# Shaping a nanobody against a PqqD family protein

The starting design is a 119-residue nanobody (VHH) that the modelling cannot place on its target with any confidence. That target is a PqqD family protein from Marinomonas mediterranea, possibly a single domain of it. Every structure and every shift in binding described here is computed, and none is measured.

Target sequence: MNKVEKIDSSDRWIRCEGVLESELNDQLILMDIEKGFYFGLSGVSKVIWDCLESPSSIYDICSRMTTIYDVDHVKCENDVERFIKSLANRKLIREER

Starting nanobody: QVQLAETGGGLVQPGGARTLSCAASESISSDSPMGWYRQAPGKPRELVAEIIIDDMTAYGDSLKGRFTISRDNAANTVNLQMNNLAPEDTALYYCNAEIYVDGSFKNYWGQGTQVTVSS

Predicted complex (target, then binder):
């Protein structure tokens, strides 16, 4: 599958099914049953993952992030976009249509 | 052109520990994935560990908690801490960086460093 290289800030994303979650210390551990990989999320990445429990756009996520962190909204959108690409490329999230 | 150099391989006793280090020849953006793969004789190359972006990491299923990856952006290095090593961890370990260049992702590989765990 080709990597996601560009996304619109209004596209909505949601967690894929079949991803198991476990918490260890301050990390959220994700396991993909089919692929057998596991991922560790902490800090900002854990917060973004929490937002994706419900269909969320980059704009939605940044609106929430700027209430938690002292960050410029435009910079937040760029940072969140990179994170969404990473999650989508690892099949942890999918676009909701 | 980015070049990657692995260090830290060698012979280790079962149950031992070792740190592998990968140095990049130039600064690599902290949002470019970097990581480690390994290849044992007669087996395909497999993911060991990867720092994907910021505080997101990935590990191969068979490594469950024994290996830890970290990045030092100031030194342009990525380190792999390996604990409780076993003979099945014997392999050639390769550093990898995935960098967005000219509209696509390109993969850069080191030459590899051998880790051998005595049986």

Residues are numbered sequentially along each chain, without an antibody numbering scheme. All changes are in the nanobody. Each design is built from and compared with the reference, the best design so far.

## Design 1

Evaluate p.Asp55Asn with p.Met56Ile: better binder, worse binder, or equivalent?

Prediction: Worse binder. These CDR2 changes remove a charge and introduce a branched side chain. Neither this design nor the start settles into a reliable pose, so contacts cannot explain the decline.

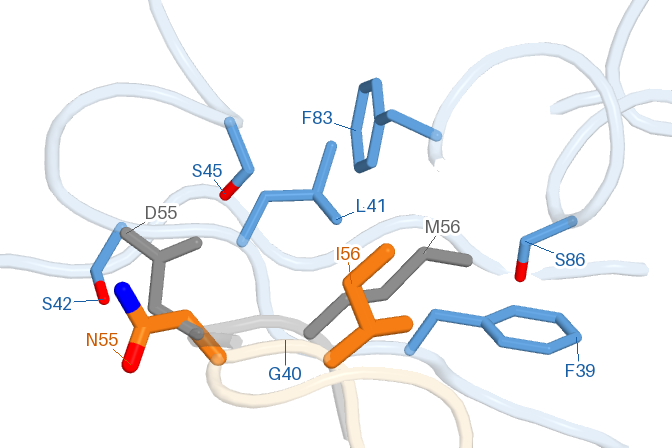
Changes p.Asp55Asn and p.Met56Ile near target Phe39, Leu41, Ser42 and Phe83, with old side chains gray, new ones orange and target residues blue. Dashes in these pictures mark polar contacts in a single prediction; the text follows the consensus of the predictions, so the two can differ.

## Design 2

Is binding lost with p.Asp55Phe and p.Tyr100Val?

Prediction: Yes, binding declines. CDR2 gains an aromatic ring and CDR3 loses one. The placement is still too uncertain to suggest a cause, and the start remains the reference.

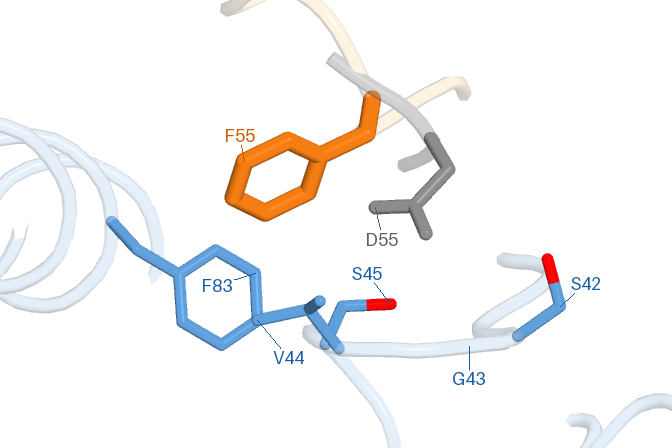
Change p.Asp55Phe with target Ser42 through Ser45 and Phe83.

## Design 3

Is the variant with p.Asp31Lys and p.Val101Ile going to bind the target worse?

Prediction: No, far better. A credible pose now emerges. Lys31 in CDR1 grazes the target's helical Asp79 and Arg82, while Ile101 in CDR3 makes no lasting contact. Such light contacts do not explain so large a gain, and neither change can be credited alone. This design becomes the reference.

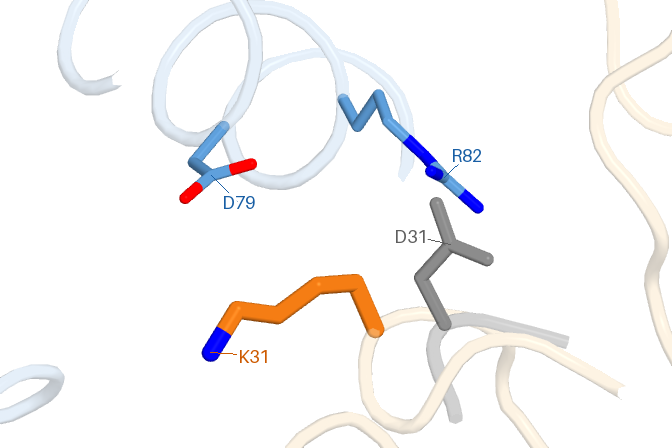
Change p.Asp31Lys with target Asp79 and Arg82.

## Design 4

Does p.Asp55Tyr help or hurt?

Prediction: Hurts badly. In the reference, Asp55 nestles against target Ser42 and Gly43. Its backbone hydrogen-bonds to Ser42 and Ser45, and its side chain to the backbone of Val44. With tyrosine, the pose becomes unreliable. A small carboxylate suits exposed backbone at the start of a helix, and a bulky ring probably cannot take its place.

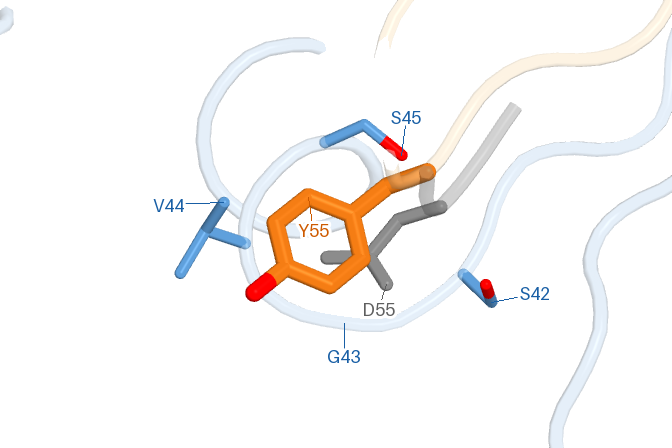
Change p.Asp55Tyr with target Ser42, Gly43, Val44 and Ser45.

## Design 5

Evaluate p.Ala58Val: better binder, worse binder, or equivalent?

Prediction: Much worse binder. Like alanine, valine at this CDR2 position rests on Phe39 of the target's strand. However, nanobody Ile52 loses its contact with that ring, and Lys31 ends up near target Lys75, a like charge. The branched side chain may crowd a closely fitted spot.

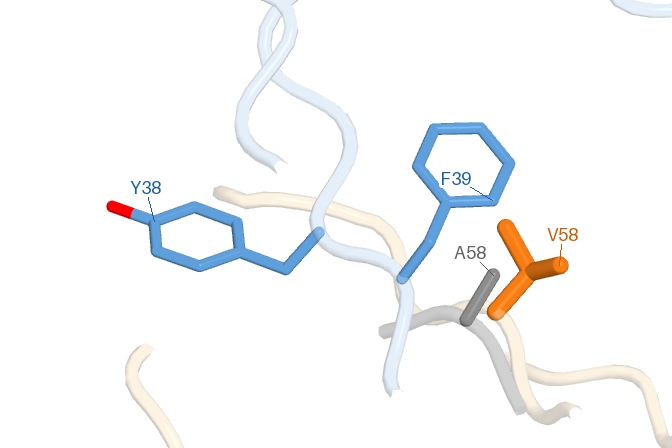
Change p.Ala58Val with target Tyr38 and Phe39.

## Design 6

Is binding lost with p.Asp55Asn and p.Tyr100Asn?

Prediction: Yes, binding declines steeply. Asn55 keeps the backbone bonds but loses the bond to target Val44 and the close packing. Tyr100 lies against target Arg82 and Lys85 and hydrogen-bonds to the latter, whereas Asn100 has no lasting contact. Nanobody Gly103 and Phe105 also let go of Lys85. Two patches weaken together, so the cost cannot be divided between them.

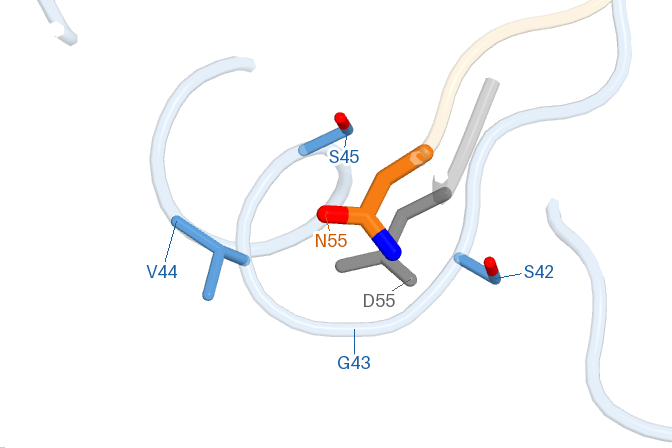
Change p.Asp55Asn with target Ser42 through Ser45.

## Design 7

Is the variant with p.Glu50Met and p.Asp55Tyr going to bind the target worse?

Prediction: Yes, far worse. Methionine cannot form the salt bridge that Glu50 in CDR2 makes with target Arg90, and no dependable pose remains. Tyr55 alone has that effect in design 4, so this says little about position 50.

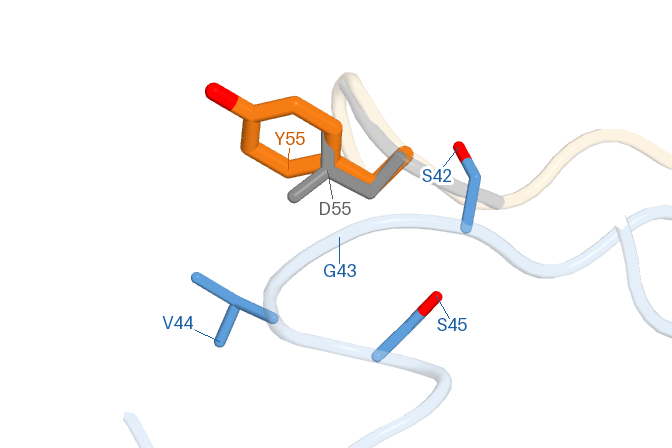
Change p.Asp55Tyr beside target Ser42, Gly43, Val44 and Ser45.

## Design 8

Does p.Ser29Val with p.Tyr100Asn help or hurt?

Prediction: Hurts badly, and the pose becomes uncertain. Ser29 in CDR1 only brushes target Arg82, while Tyr100 leans on both Arg82 and Lys85. Losing the ring, as in design 6, is the likelier cause, though it is not tested alone.

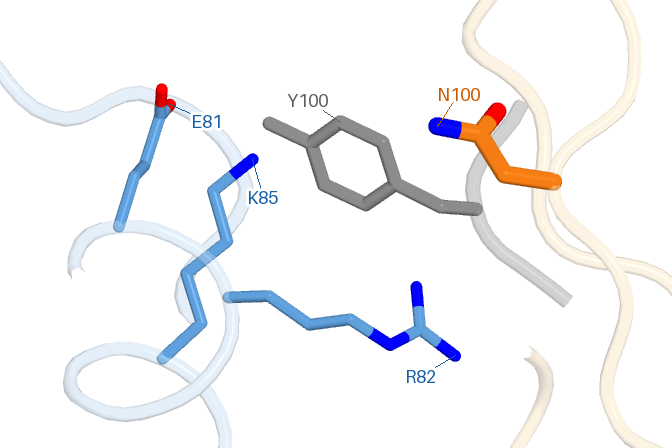
Change p.Tyr100Asn with target Glu81, Arg82 and Lys85.

## Design 9

Evaluate p.Lys106Arg: better binder, worse binder, or equivalent?

Prediction: Equivalent. This CDR3 change preserves the charge, and neither side chain holds on to the target. Nanobody Lys31 again approaches target Lys75, which suggests that this proximity is not the main problem in design 5. Design 3 remains the reference.

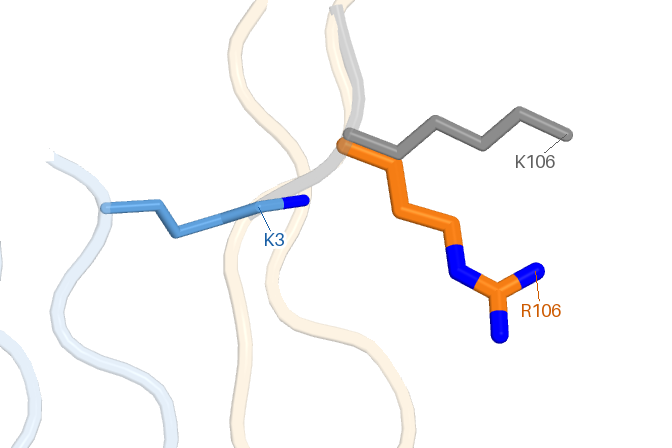
Change p.Lys106Arg with target Lys3.

## Design 10

Is binding lost with p.Ser29Glu and p.Thr57Gly?

Prediction: Yes, binding declines. Glu29 turns a faint contact with target Arg82 into a salt bridge, and Gly57 in CDR2 keeps threonine's backbone bond to target Gly40. These contacts do not explain the loss. Glycine may loosen the strand pairing, since it favors strands less than threonine does.

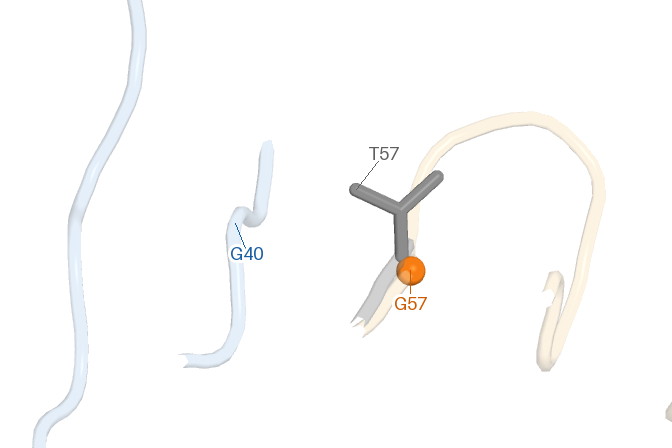
Change p.Thr57Gly with target Gly40.

## Design 11

Is the variant with p.Ser29Asn and p.Phe105Ala going to bind the target worse?

Prediction: Yes, worse. Asn29 touches target Arg82 as lightly as serine does. Phe105 in CDR3 covers target Arg82, Lys85 and Ser86, but alanine keeps none of these contacts. The missing ring probably matters more, because the long stems of arginine and lysine offer a good packing surface.

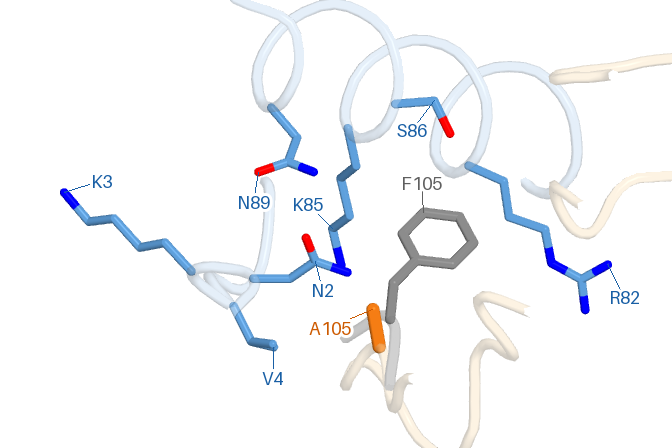
Change p.Phe105Ala with nearby target residues, including Arg82, Lys85 and Ser86.

## Design 12

Does p.Pro33Gln with p.Lys106Tyr help or hurt?

Prediction: Hurts badly. Pro33 in CDR1 skims target Ser86 and Arg90. Gln33 hydrogen-bonds to Arg90, and the backbone of Lys31 gains a bond to target Arg82, but nanobody Glu98 loses its salt bridge to Arg90. Position 106 still makes no lasting contact. The lost bridge or the loss of proline's rigidity may outweigh the new bonds.

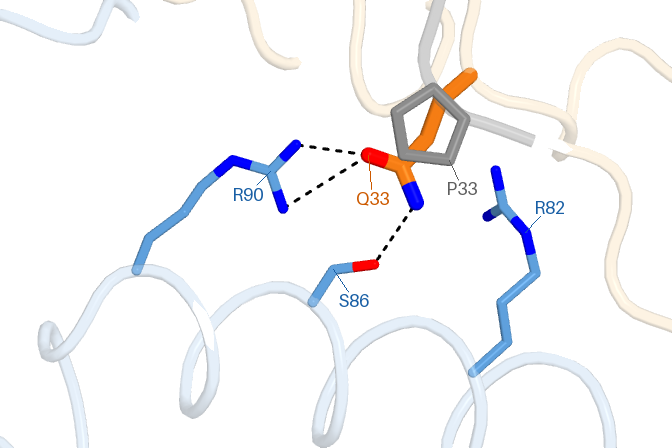
Change p.Pro33Gln with target Arg82, Ser86 and Arg90.

## Design 13

Evaluate p.Ser32Thr with p.Phe105Trp: better binder, worse binder, or equivalent?

Prediction: Much worse binder. Thr32 in CDR1 loses serine's slight contact with target Arg82. Trp105 keeps target Lys85 but trades Arg82 and Ser86 for Lys3, Val4 and Glu5, a stretch that nanobody Glu98 and Tyr100 also reach. Tyr100 leaves Arg82, and Gly103 loses its bond to Lys85. The larger ring may draw CDR3 off the helix.

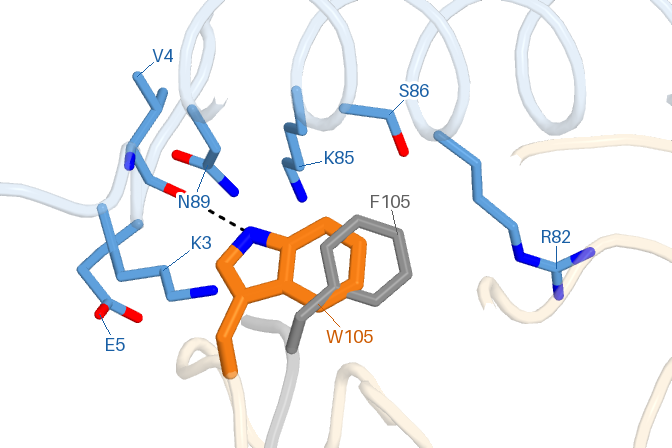
Change p.Phe105Trp with target Lys3 through Glu5, Arg82, Lys85 and Ser86.

## Design 14

Is binding lost with p.Ile53Thr?

Prediction: No, it's gained. Like isoleucine, Thr53 in CDR2 sits against target Phe83, and it adds a hydrogen bond to target Ser45, while Asp55 gives up its own bond to that serine. A methyl and a hydroxyl seem well matched to this partly greasy, partly polar spot. This design becomes the reference.

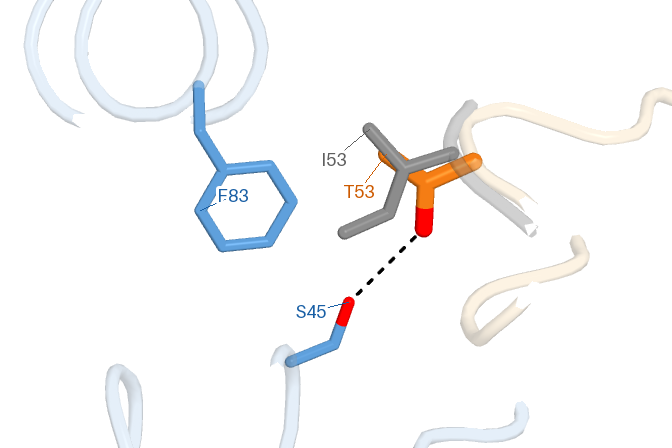
Change p.Ile53Thr with target Ser45 and Phe83.

## Design 15

Is the variant with p.Met56Phe and p.Tyr100Trp going to bind the target worse?

Prediction: Yes, worse. Met56 fits among target Phe39, Leu41, Phe83 and Leu87, and Phe56 also reaches Leu92. Trp100 extends its packing to target Glu81 but lacks tyrosine's hydrogen bond to Lys85. Nanobody Lys31 gains a salt bridge to target Asp79. The added contacts may be offset by the lost bond, or by a stiff ring fitting less well than flexible methionine.

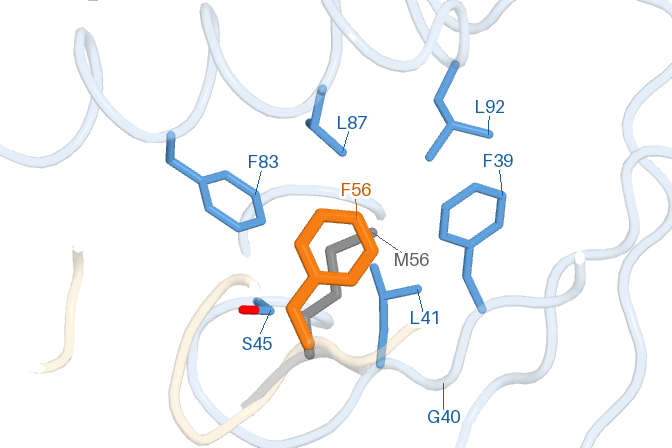
Change p.Met56Phe with nearby target residues, including Phe39, Leu41, Phe83, Leu87 and Leu92.

## Design 16

Does p.Ala58Gly with p.Asn107Asp help or hurt?

Prediction: Helps. Gly58 exchanges alanine's packing on target Phe39 for light contact along Phe37 through Phe39. In CDR3, Asp107 forms a salt bridge to target Lys3, where asparagine has no lasting contact, and Glu98 bridges to Lys3 too. Nanobody Glu50 and Asp61 gain packing on target Arg90 and Tyr38 respectively, while Lys31 slips off Arg82. Charge pairing, a closer strand fit or both may be responsible. This design becomes the reference.

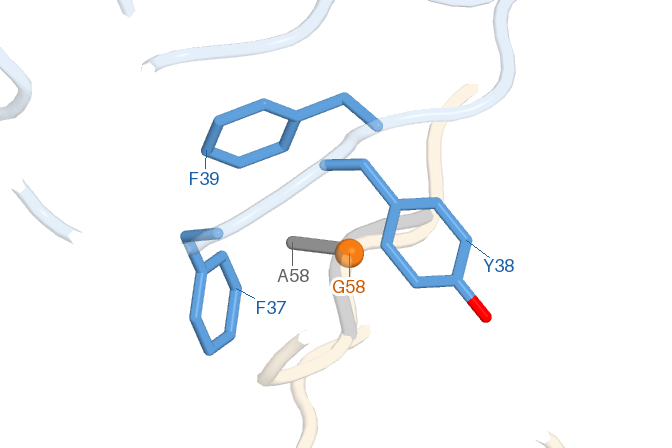
Change p.Ala58Gly with target Phe37, Tyr38 and Phe39.

## Design 17

Evaluate p.Pro33Asn with p.Glu50Tyr: better binder, worse binder, or equivalent?

Prediction: Worse binder. Asn33 turns proline's light touch into a hydrogen bond with target Ser86, and Ile52 gains contact with target Phe83. Tyr50 still lies against target Arg90 but cannot form glutamate's salt bridge. Nanobody Lys31 and Ser32 also lose their contacts with target Asp79 and Arg82. Both the missing charge and a shifted CDR1 are plausible causes.

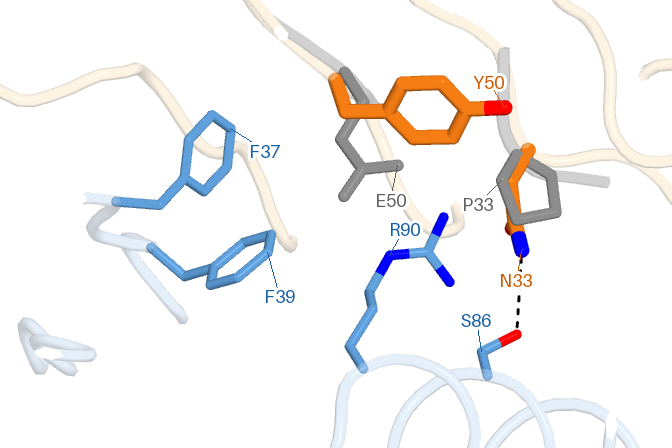
Changes p.Glu50Tyr and p.Pro33Asn with target Phe37, Phe39, Ser86 and Arg90.

## Design 18

Is binding lost with p.Lys31Asp?

Prediction: No, it's preserved. Lys31 rests on target Asp79 but is close to the like charge of Lys75. Asp31 forms a salt bridge to target Arg82 but is close to Asp79, and nanobody Ser32 loses its bond to Arg82. This mixed patch seems to accept either charge, which cautions against crediting lysine alone for design 3. The reference stays unchanged.

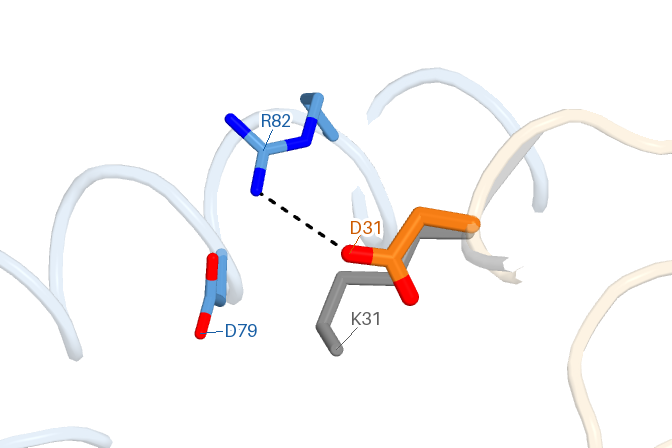
Change p.Lys31Asp with target Asp79 and Arg82.

## What this target wants

Design 16 is the best overall, carrying p.Asp31Lys, p.Ile53Thr, p.Ala58Gly, p.Val101Ile and p.Asn107Asp. It is predicted to bind far better than the start, with a confidently modelled interface.

Final nanobody: QVQLAETGGGLVQPGGARTLSCAASESISSKSPMGWYRQAPGKPRELVAEIITDDMTGYGDSLKGRFTISRDNAANTVNLQMNNLAPEDTALYYCNAEIYIDGSFKDYWGQGTQVTVSS

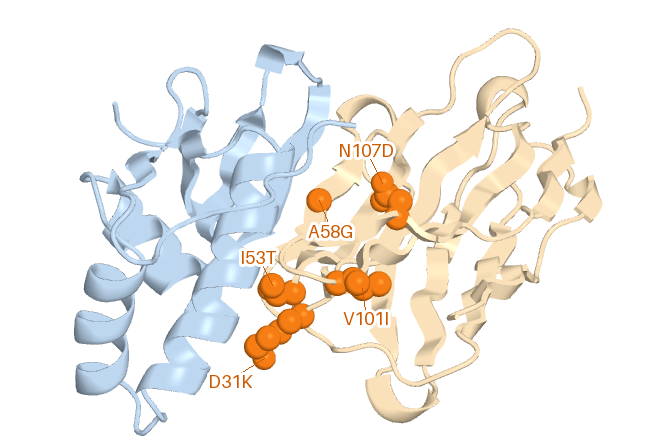
The final complex, with the target pale blue, the nanobody pale orange and side chains that differ from the start as orange spheres.

The predictions favor a binder that pairs with the target's strand. Nanobody Thr57, Tyr59 and Asp61 make backbone bonds to target Gly40, Tyr38 and Gly36, and position 58 does best with a very small residue. Nearby, the favored side chains are a small acid at 55 for the target's backbone around Val44, a flexible hydrophobic one at 56 for the pocket around Phe83, and threonine at 53 to reach both Ser45 and Phe83.

Along the target's helix, the predictions favor Tyr100 and Phe105 lying over Arg82 and Lys85, although neither is changed alone. Acids at nanobody positions 50, 98 and 107 meet target Arg90 and Lys3. Position 31 tolerates lysine or aspartate, and 106 lysine or arginine.

The clearest things to avoid are tyrosine at 55 and valine at 58, each predicted to be very costly by itself. Paired changes also argue against resizing the CDR3 rings, replacing Pro33 or removing the charge at 50. Several designs gain contacts yet are predicted to bind worse, so a new contact is best judged alongside whatever it displaces.